Substitutions in a nanobody against ribosome-binding factor A

Target sequence: MLVKTNFHHARLESLYTREIALIFQKLIQQKELPLFSISYCSLSTKAENLKVYLVFTNEKDQKYLNFISKNYLPVVKKHLAKSKKFARLPKIILLLDQELKKISDLEKIIQKIQ

Starting nanobody: QVQLVESGGGLVQPGGSLRLSCAASGFTIINYNMYWVRQAPGKGPEWLSHMYGVMGNTKYTDSVKGRFTISRDNAKNTLYLQMNSLKPDDTAVYYCVAIRRGSGIEYYWGQGTQVTVSS

Folding the sequences together gives this model.
Amino acid sequence: MLVKTNFHHARLESLYTREIALIFQKLIQQKELPLFSISYCSLSTKAENLKVYLVFTNEKDQKYLNFISKNYLPVVKKHLAKSKKFARLPKIILLLDQELKKISDLEKIIQKIQ
Amino acid sequence: QVQLVESGGGLVQPGGSLRLSCAASGFTIINYNMYWVRQAPGKGPEWLSHMYGVMGNTKYTDSVKGRFTISRDNAKNTLYLQMNSLKPDDTAVYYCVAIRRGSGIEYYWGQGTQVTVSS
């Protein structure tokens, strides 16, 4: 159910990111999921797909990603629908984030000072 | 009017401590991945620590792990870096950086604060 008229793509993307983070944080606090972080989300231009990039502290990253995708994506979708903040939910895709890319981006930003 | 303002730098003796602050205005830091970065004279930038957005998990580079602690106060919209057991090699300009990635990249950074560790 859509409740805002002037909502921008970037604001919708941030809203998804925050809501999914809160859901995962609760599941981690309840010990249903291991410790991990959301690095960022990317909403497609037509808002049909939401890519959620995860960072794990454990070497079994792909196994945990597959487990969460199979067993907890339905839970995430249910909580998002229940919140009534979104008119239509995108397809949600969990992915592993590449930490080396993040470091490279920071180096470029800092180098602009020079 | 987006702004990041670092403070708390200065001159300190080896083994001393400093606490850096980064006050943010014009945006909410919980929605960004927040970073501490330093640049020493004649060296490239070095990522030190960061805190993931809403979830608040932290990571550190090996050279500061155990000595530095990143934290935030969401009510004050402020990021902190507690630096203990400072060494001359920690001398640098320290920057606070806020990054939100998605369909594009949005970032903000401050002017930096000088930390000098010298006897």

The target is ribosome-binding factor A from GvMRE, an endosymbiont of Glomus versiforme. The site spans strands at target residues 37–43 and 55, nearby loops, helical residues between His9 and Ile28, and the helix from Glu99 to Ile113. Every structure and binding effect described here is a computational prediction, not a measurement.

Both chains are numbered sequentially, without an antibody numbering scheme. Each design is made from, and compared with, the parent sequence, meaning the best one so far. Substitutions are always in the nanobody.

Design 1 has glycine in place of Tyr52, a CDR2 residue that rests on target Ser37, Ser39 and Val55 and hydrogen-bonds to target Glu99 and Lys102. It ranks far worse and yields no reliable model of the complex. Glycine probably cannot replace a side chain that links the target's strands to its helix.

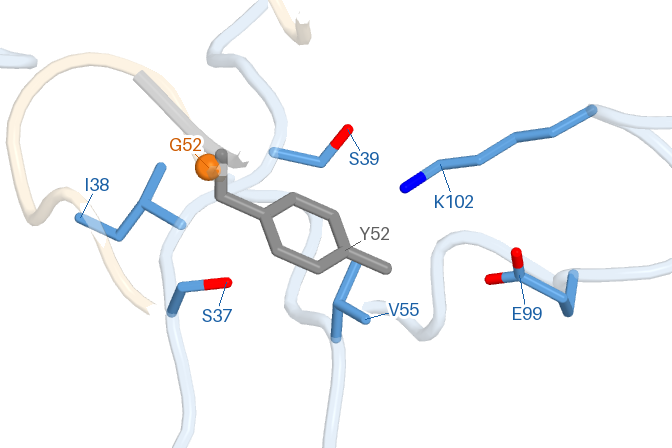
Glycine in place of Tyr52 near target Ser37, Ser39, Val55, Glu99 and Lys102, with the old side chain gray, the new residue orange and the target blue. Throughout, dashed lines are the polar contacts of just the one model drawn; the text counts only contacts that most of the models share.

Design 2 puts valine in place of Arg101 in CDR3. The arginine lies against target Tyr40 and Lys102 and forms salt bridges with target Asp97 and Asp105. The ranking is far worse, and the binding mode is uncertain. A short, branched, nonpolar side chain may be a poor match for these charged surroundings.

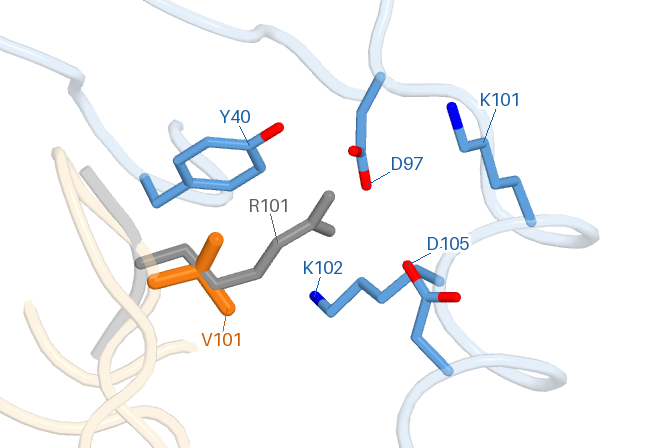
Valine in place of Arg101, with target Tyr40, Asp97, Lys102 and Asp105.

Design 3 tries asparagine in place of Gly102, a CDR3 residue that only grazes target Glu13, Tyr40, Cys41 and Ser42. It ranks far worse, with no dependable placement on the target. Light contact need not mean spare room: the loop may need glycine's small size or its backbone freedom.

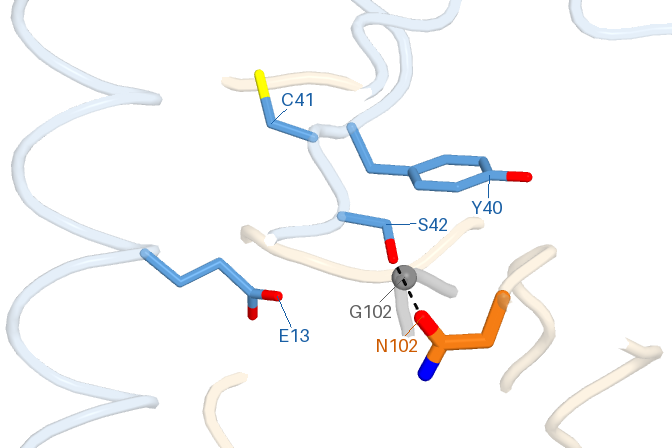
Asparagine in place of Gly102, with target Glu13, Tyr40, Cys41 and Ser42.

Design 4 combines arginine in place of Lys59, lysine in place of Arg101 and asparagine in place of Tyr107. In the parent, Lys59 of CDR2 pairs with target Glu99, Arg101 pairs with the target aspartates, and Tyr107 of CDR3 leans on target Ile109. This combination ranks worse and gives no trustworthy complex. Both charges are conserved, but altered salt-bridge geometry or loss of the ring could each be responsible.

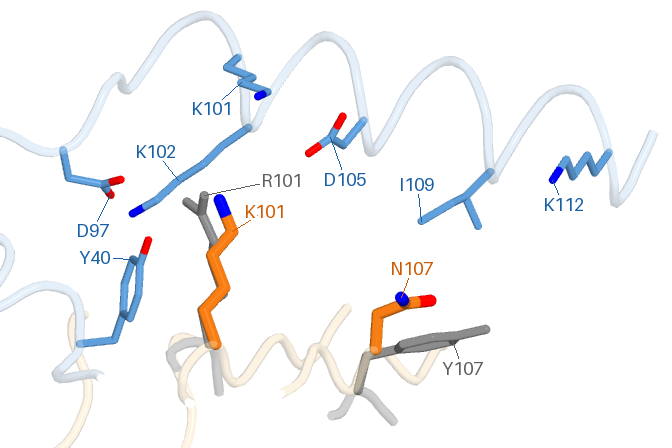
Lysine in place of Arg101 and asparagine in place of Tyr107, with target Tyr40, Asp97, Lys102, Asp105 and Ile109.

Design 5 carries lysine in place of Asn33, the CDR1 residue that hydrogen-bonds to the backbone of target Ser39. It ranks far worse, and its position on the target is unresolved. Lysine is probably too long for a spot so near the strand.

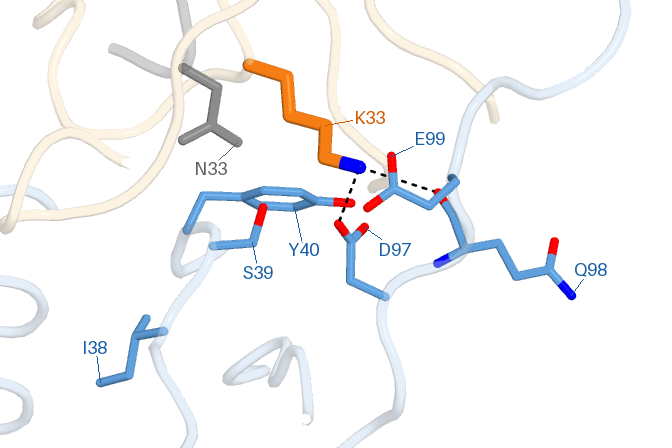
Lysine in place of Asn33, with target Ile38, Ser39, Tyr40 and Glu99.

Design 6 has leucine in place of Asn57, a CDR2 residue that touches and hydrogen-bonds to target Ser37. It ranks better and becomes the parent sequence. Leu57 nestles against target Leu35, Ser37, Val55 and Phe56, while its backbone bonds to Ser37. Nanobody Lys59 gains a hydrogen bond to the target's Phe56 backbone, although nanobody Val54 loses touch with target Arg18. Covering a largely hydrophobic patch is the likely benefit.

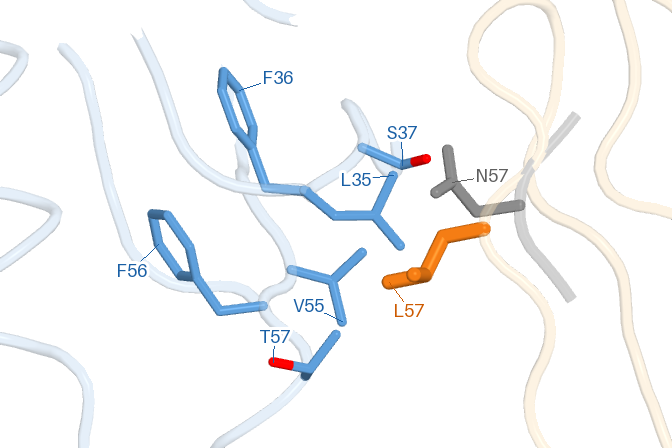
Leucine in place of Asn57, with target Leu35, Ser37, Val55 and Phe56.

Design 7 uses glycine in place of Leu57, tryptophan in place of Gly102 and glycine in place of Ser103. Leu57 covers the hydrophobic patch, Gly102 skims the target, and the Ser103 backbone bonds to target Glu13. The result ranks far worse, without a credible binding mode. Uncovering the patch and crowding CDR3 are both plausible causes.

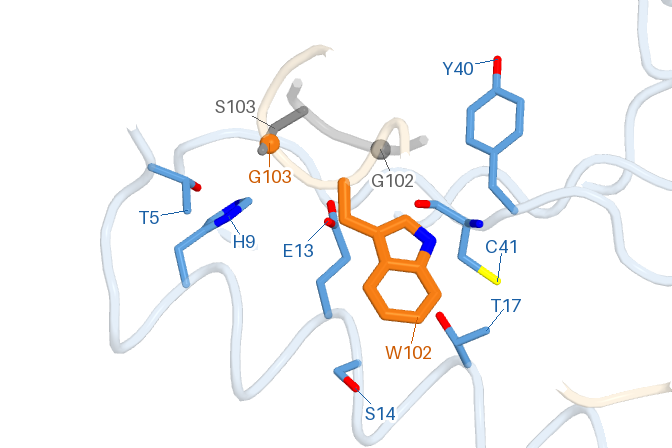
Tryptophan in place of Gly102 and glycine in place of Ser103, with target Glu13, Ser14, Tyr40 and Cys41.

Design 8 brings tryptophan in place of His50, isoleucine in place of Val54 and phenylalanine in place of Tyr107. In CDR2, His50 has no lasting target contact and Val54 touches target Ala21; in CDR3, Tyr107 meets target Ile109 and Ile113. The design ranks better, and all three substitutions enter the parent sequence. Trp50 reaches target Ile103, and Phe107 lies on target Ile110 and Ile113. Ile54 touches target Arg18 and Ala21, with a backbone hydrogen bond to target Gln25. Fuller nonpolar packing against the helices probably helps, though no single substitution can be credited.

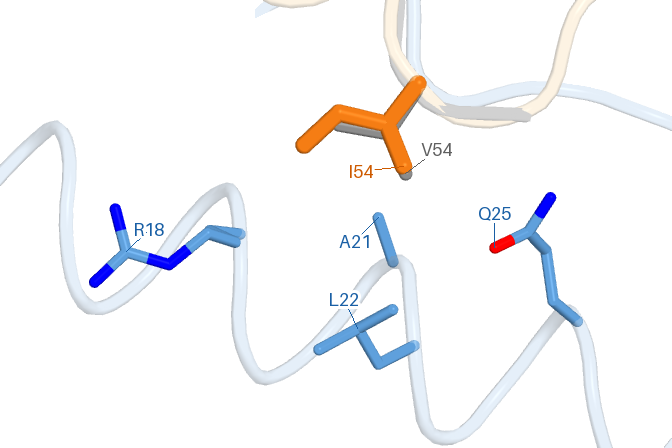
Isoleucine in place of Val54, with target Arg18, Ala21, Leu22 and Gln25.

Design 9 has glutamine in place of Leu57, valine in place of Arg101 and threonine in place of Gly102. In this parent, Leu57 also reaches target Phe36, and Gly102 still skims the surface. Arg101 now lacks its salt bridges and lies against target Tyr40 and the like-charged Lys102. The design ranks far worse. Gln57 keeps only target Leu35 and Ser37, Val101 keeps only target Tyr40, and Thr102 brushes target Glu13 and Ser14. Thinner packing may contribute, despite some gains along the target's last helix.

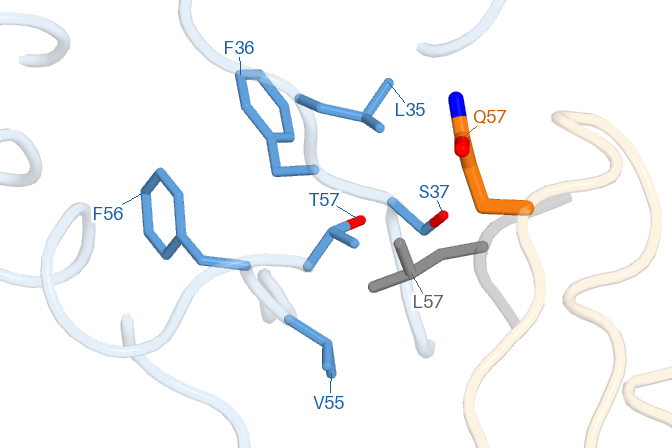
Glutamine in place of Leu57, with target Leu35, Phe36, Ser37, Val55 and Phe56.

Design 10 tests glutamate in place of Arg101, the residue lying against target Tyr40 and Lys102. The ranking is about the same, so the parent keeps arginine. Glu101 retains both neighbors and forms a salt bridge with target Lys102. Other contacts come and go, with Leu57 losing its hold on target Phe56 and its bond to target Ser37, which may offset the better charge match. Position 101 seems not to need a positive charge in this parent.

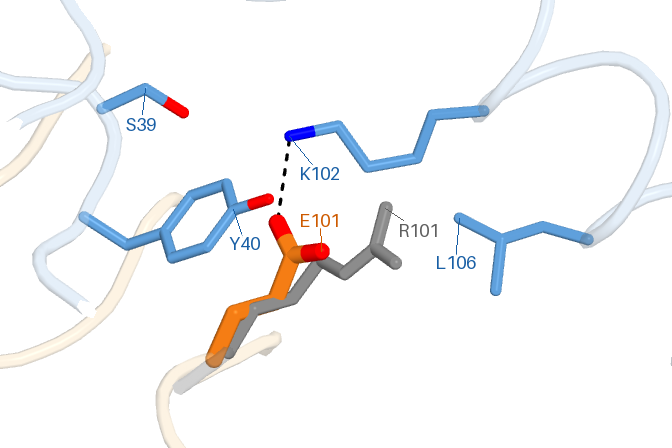
Glutamate in place of Arg101, with target Ser39, Tyr40, Lys102 and Leu106.

Design 11 introduces aspartate in place of Asn33, aspartate in place of Leu57 and glutamine in place of Gly102. These positions supply the bond to target Ser39, the cover for the hydrophobic patch and a light touch near target Tyr40. It ranks far worse, and no reliable complex emerges. Burying a carboxylate on the patch is probably costly, but the other substitutions may matter as much.

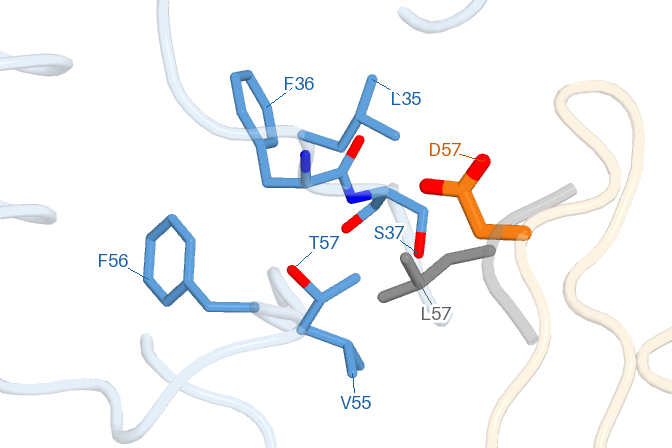
Aspartate in place of Leu57, with target Leu35, Phe36, Val55 and Phe56.

Design 12 has threonine in place of Ile54, tyrosine in place of Gly102 and valine in place of Ile105. Ile54 sits on target Arg18 and Ala21, Gly102 makes slight contact, and Ile105 of CDR3 grazes target Leu106 and Ile109. These changes rank far worse. Thr54 keeps only the backbone bond to target Gln25, Tyr102 meets target Ala10 and Glu13, and Val105 makes no consistent contact. The new ring apparently fails to make up for packing lost elsewhere.

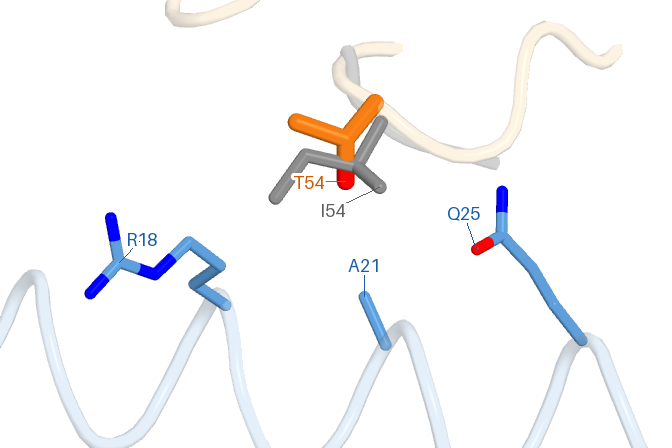
Threonine in place of Ile54, with target Arg18, Ala21 and Gln25.

Design 13 alters CDR2, with valine in place of Met55 and glutamine in place of both Gly56 and Leu57. Met55 fits among target Ala21, Phe24, Phe36, Ser37 and Ile38, Gly56 brushes target Ser37, and Leu57 covers the adjoining patch. It ranks far worse and cannot be placed with confidence. Shortening one hydrophobic side chain and making another polar may together undo the loop's fit.

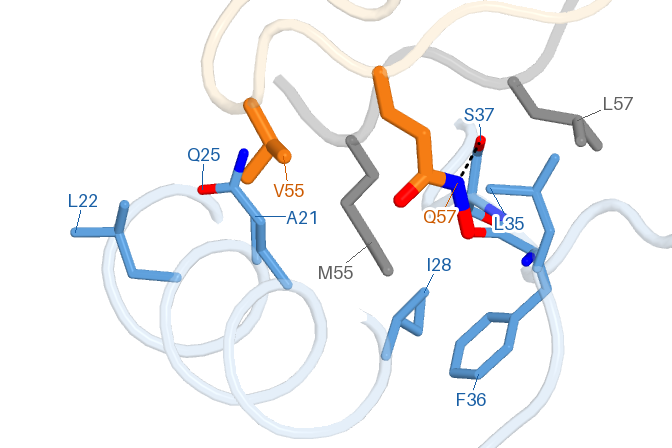
Valine in place of Met55 and glutamine in place of Leu57, with target Ala21, Leu35, Phe36 and Ser37.

Design 14 pairs histidine in place of Tyr52 with lysine in place of Leu57 and threonine in place of Gly102. Tyr52 links the target strands to target Glu99, Leu57 lies on the patch, and Gly102 skims target Tyr40. Its rank is far worse, and the modelled complex is unreliable. A shorter ring, a charge on the patch or a crowded CDR3 could each explain this.

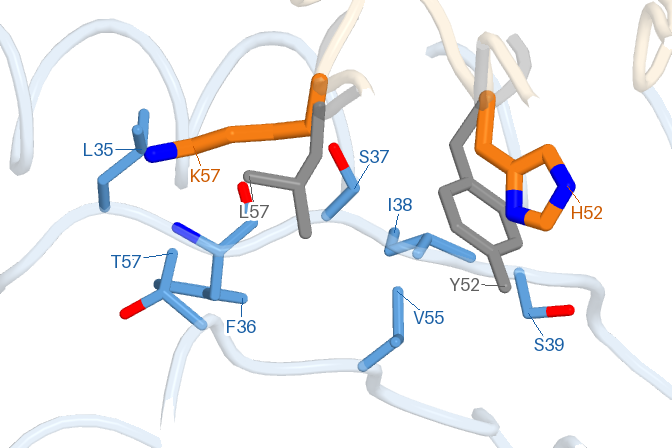
Lysine in place of Leu57 and histidine in place of Tyr52, laid onto the parent's pose, with target Leu35, Ser37, Ser39 and Val55.

Design 15 has isoleucine in place of both Asn33 and Arg101, and asparagine in place of Gly102. The old residues respectively bond to target Ser39, lie on target Tyr40 and Lys102, and graze target Glu13. It ranks far worse. The nanobody shifts, bringing Ile33 to target Leu100 and Ile101 to target Glu99 and Lys102, while Asn102 has no stable partner. Framework Trp47 loses target Ile103, Glu107 and Ile110, a loss that new CDR2 contacts apparently do not offset.

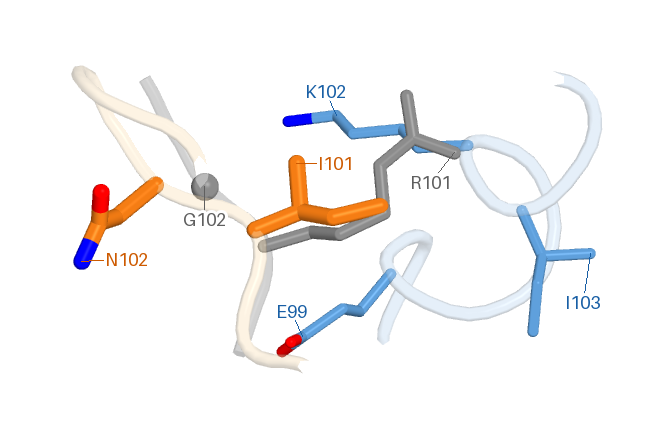
Isoleucine in place of Arg101 and asparagine in place of Gly102, with the parent laid onto the new pose, near target Glu99, Lys102 and Ile103.

Design 16 puts histidine in place of Asn33, arginine in place of Tyr35 and alanine in place of Gly102. Asn33 bonds to target Ser39, Tyr35 of CDR1 rests on target Leu106, and Gly102 makes glancing contact. The design ranks worse. In a shifted pose, His33 keeps the Ser39 bond, Arg35 bonds to target Ser104, and the Ala102 backbone bonds to target Tyr40. Nanobody Trp47 and Trp50 both leave target Ile103, suggesting that hydrogen bonds are a poor trade for packing on this helix.

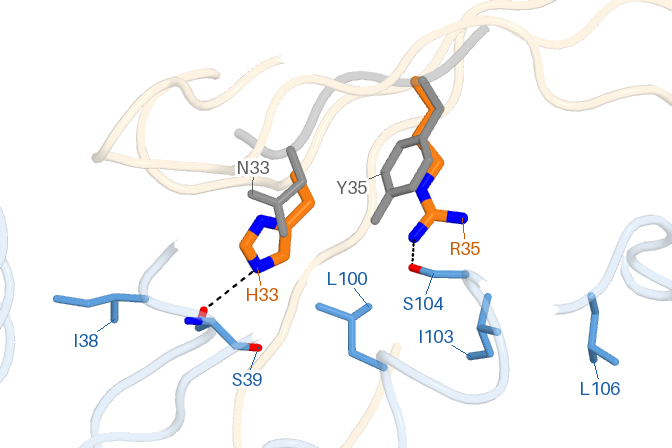
Histidine in place of Asn33 and arginine in place of Tyr35, with target Ser39, Ile103, Ser104 and Leu106.

Design 17 carries phenylalanine in place of Leu57, arginine in place of Gly102 and tyrosine in place of Ser103. Leu57 covers the patch, Gly102 grazes target Glu13, and the Ser103 backbone bonds to that glutamate. It ranks far worse. Phe57 still covers the patch and adds target Thr57, but lacks the backbone bond to target Ser37. Arg102 brushes target Glu13 and Ser14, and Tyr103 rests on target Ala10 without the Glu13 bond. The bulkier CDR3 may be the cause, so phenylalanine cannot be judged separately.

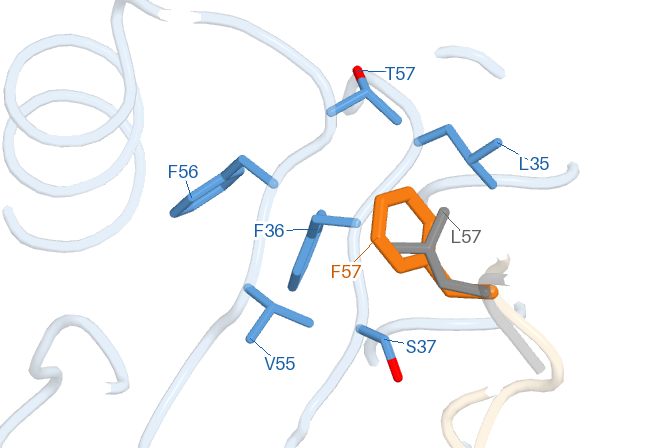
Phenylalanine in place of Leu57, with target Leu35, Phe36, Val55, Phe56 and Thr57.

Design 18 has lysine in place of Asn33, glutamine in place of Gly56 and isoleucine in place of Gly102. Asn33 bonds to target Ser39, while the glycines lightly touch target Ser37 and Tyr40, respectively. The outcome is a far worse rank, with no convincing binding mode. Lys33 alone had a similar effect in design 5, so the glycine substitutions cannot be assessed here.

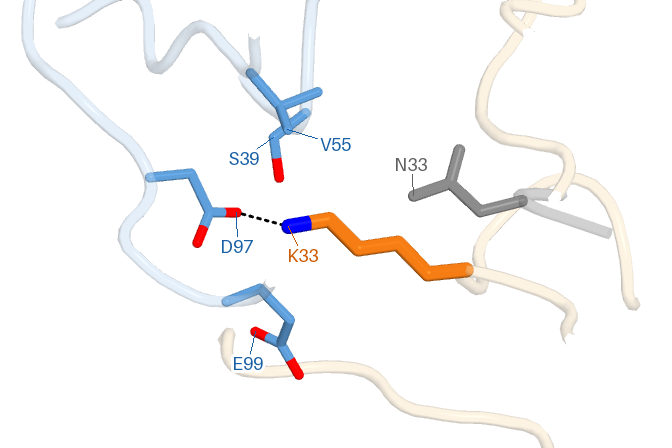
Lysine in place of Asn33, with target Ser39, Val55, Asp97 and Glu99.

The best overall is design 8, which carries Trp50, Ile54, Leu57 and Phe107. It ranks far better than the starting nanobody, and its interface is predicted with confidence.

Final sequence: QVQLVESGGGLVQPGGSLRLSCAASGFTIINYNMYWVRQAPGKGPEWLSWMYGIMGLTKYTDSVKGRFTISRDNAKNTLYLQMNSLKPDDTAVYYCVAIRRGSGIEFYWGQGTQVTVSS

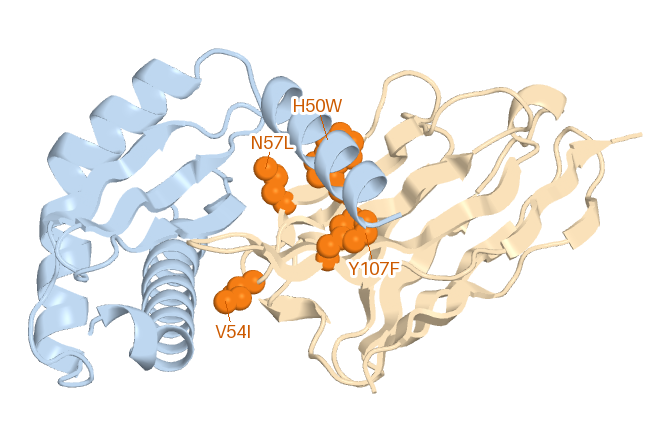
The final complex, with the target pale blue, the nanobody pale orange and the substituted side chains as orange spheres.

Against this target, the predictions favor hydrophobic packing around a preserved polar core. The clearest gain is leucine at nanobody position 57, over target Leu35, Val55 and Phe56, beside the contacts made by nanobody Met55. Trp50, Ile54 and Phe107 are favored as a group. The target's hydrophobic helix face at Ile103, Leu106, Ile110 and Ile113 is covered largely by aromatic side chains, including nanobody Tyr35 and Trp47.

In the nanobody's core contacts, the predictions favor keeping tyrosine at 52, asparagine at 33 for the target's Ser39 backbone, and glycine at 102. Position 101 appears to suit a longer polar side chain, with arginine and glutamate ranking alike. They argue against lysine at 33, glycine at 52, valine at 101 and any added side chain at 102, where every design with a substitution ranks worse. Polar or charged replacements for Leu57 also look unfavorable, though they appear only alongside other substitutions.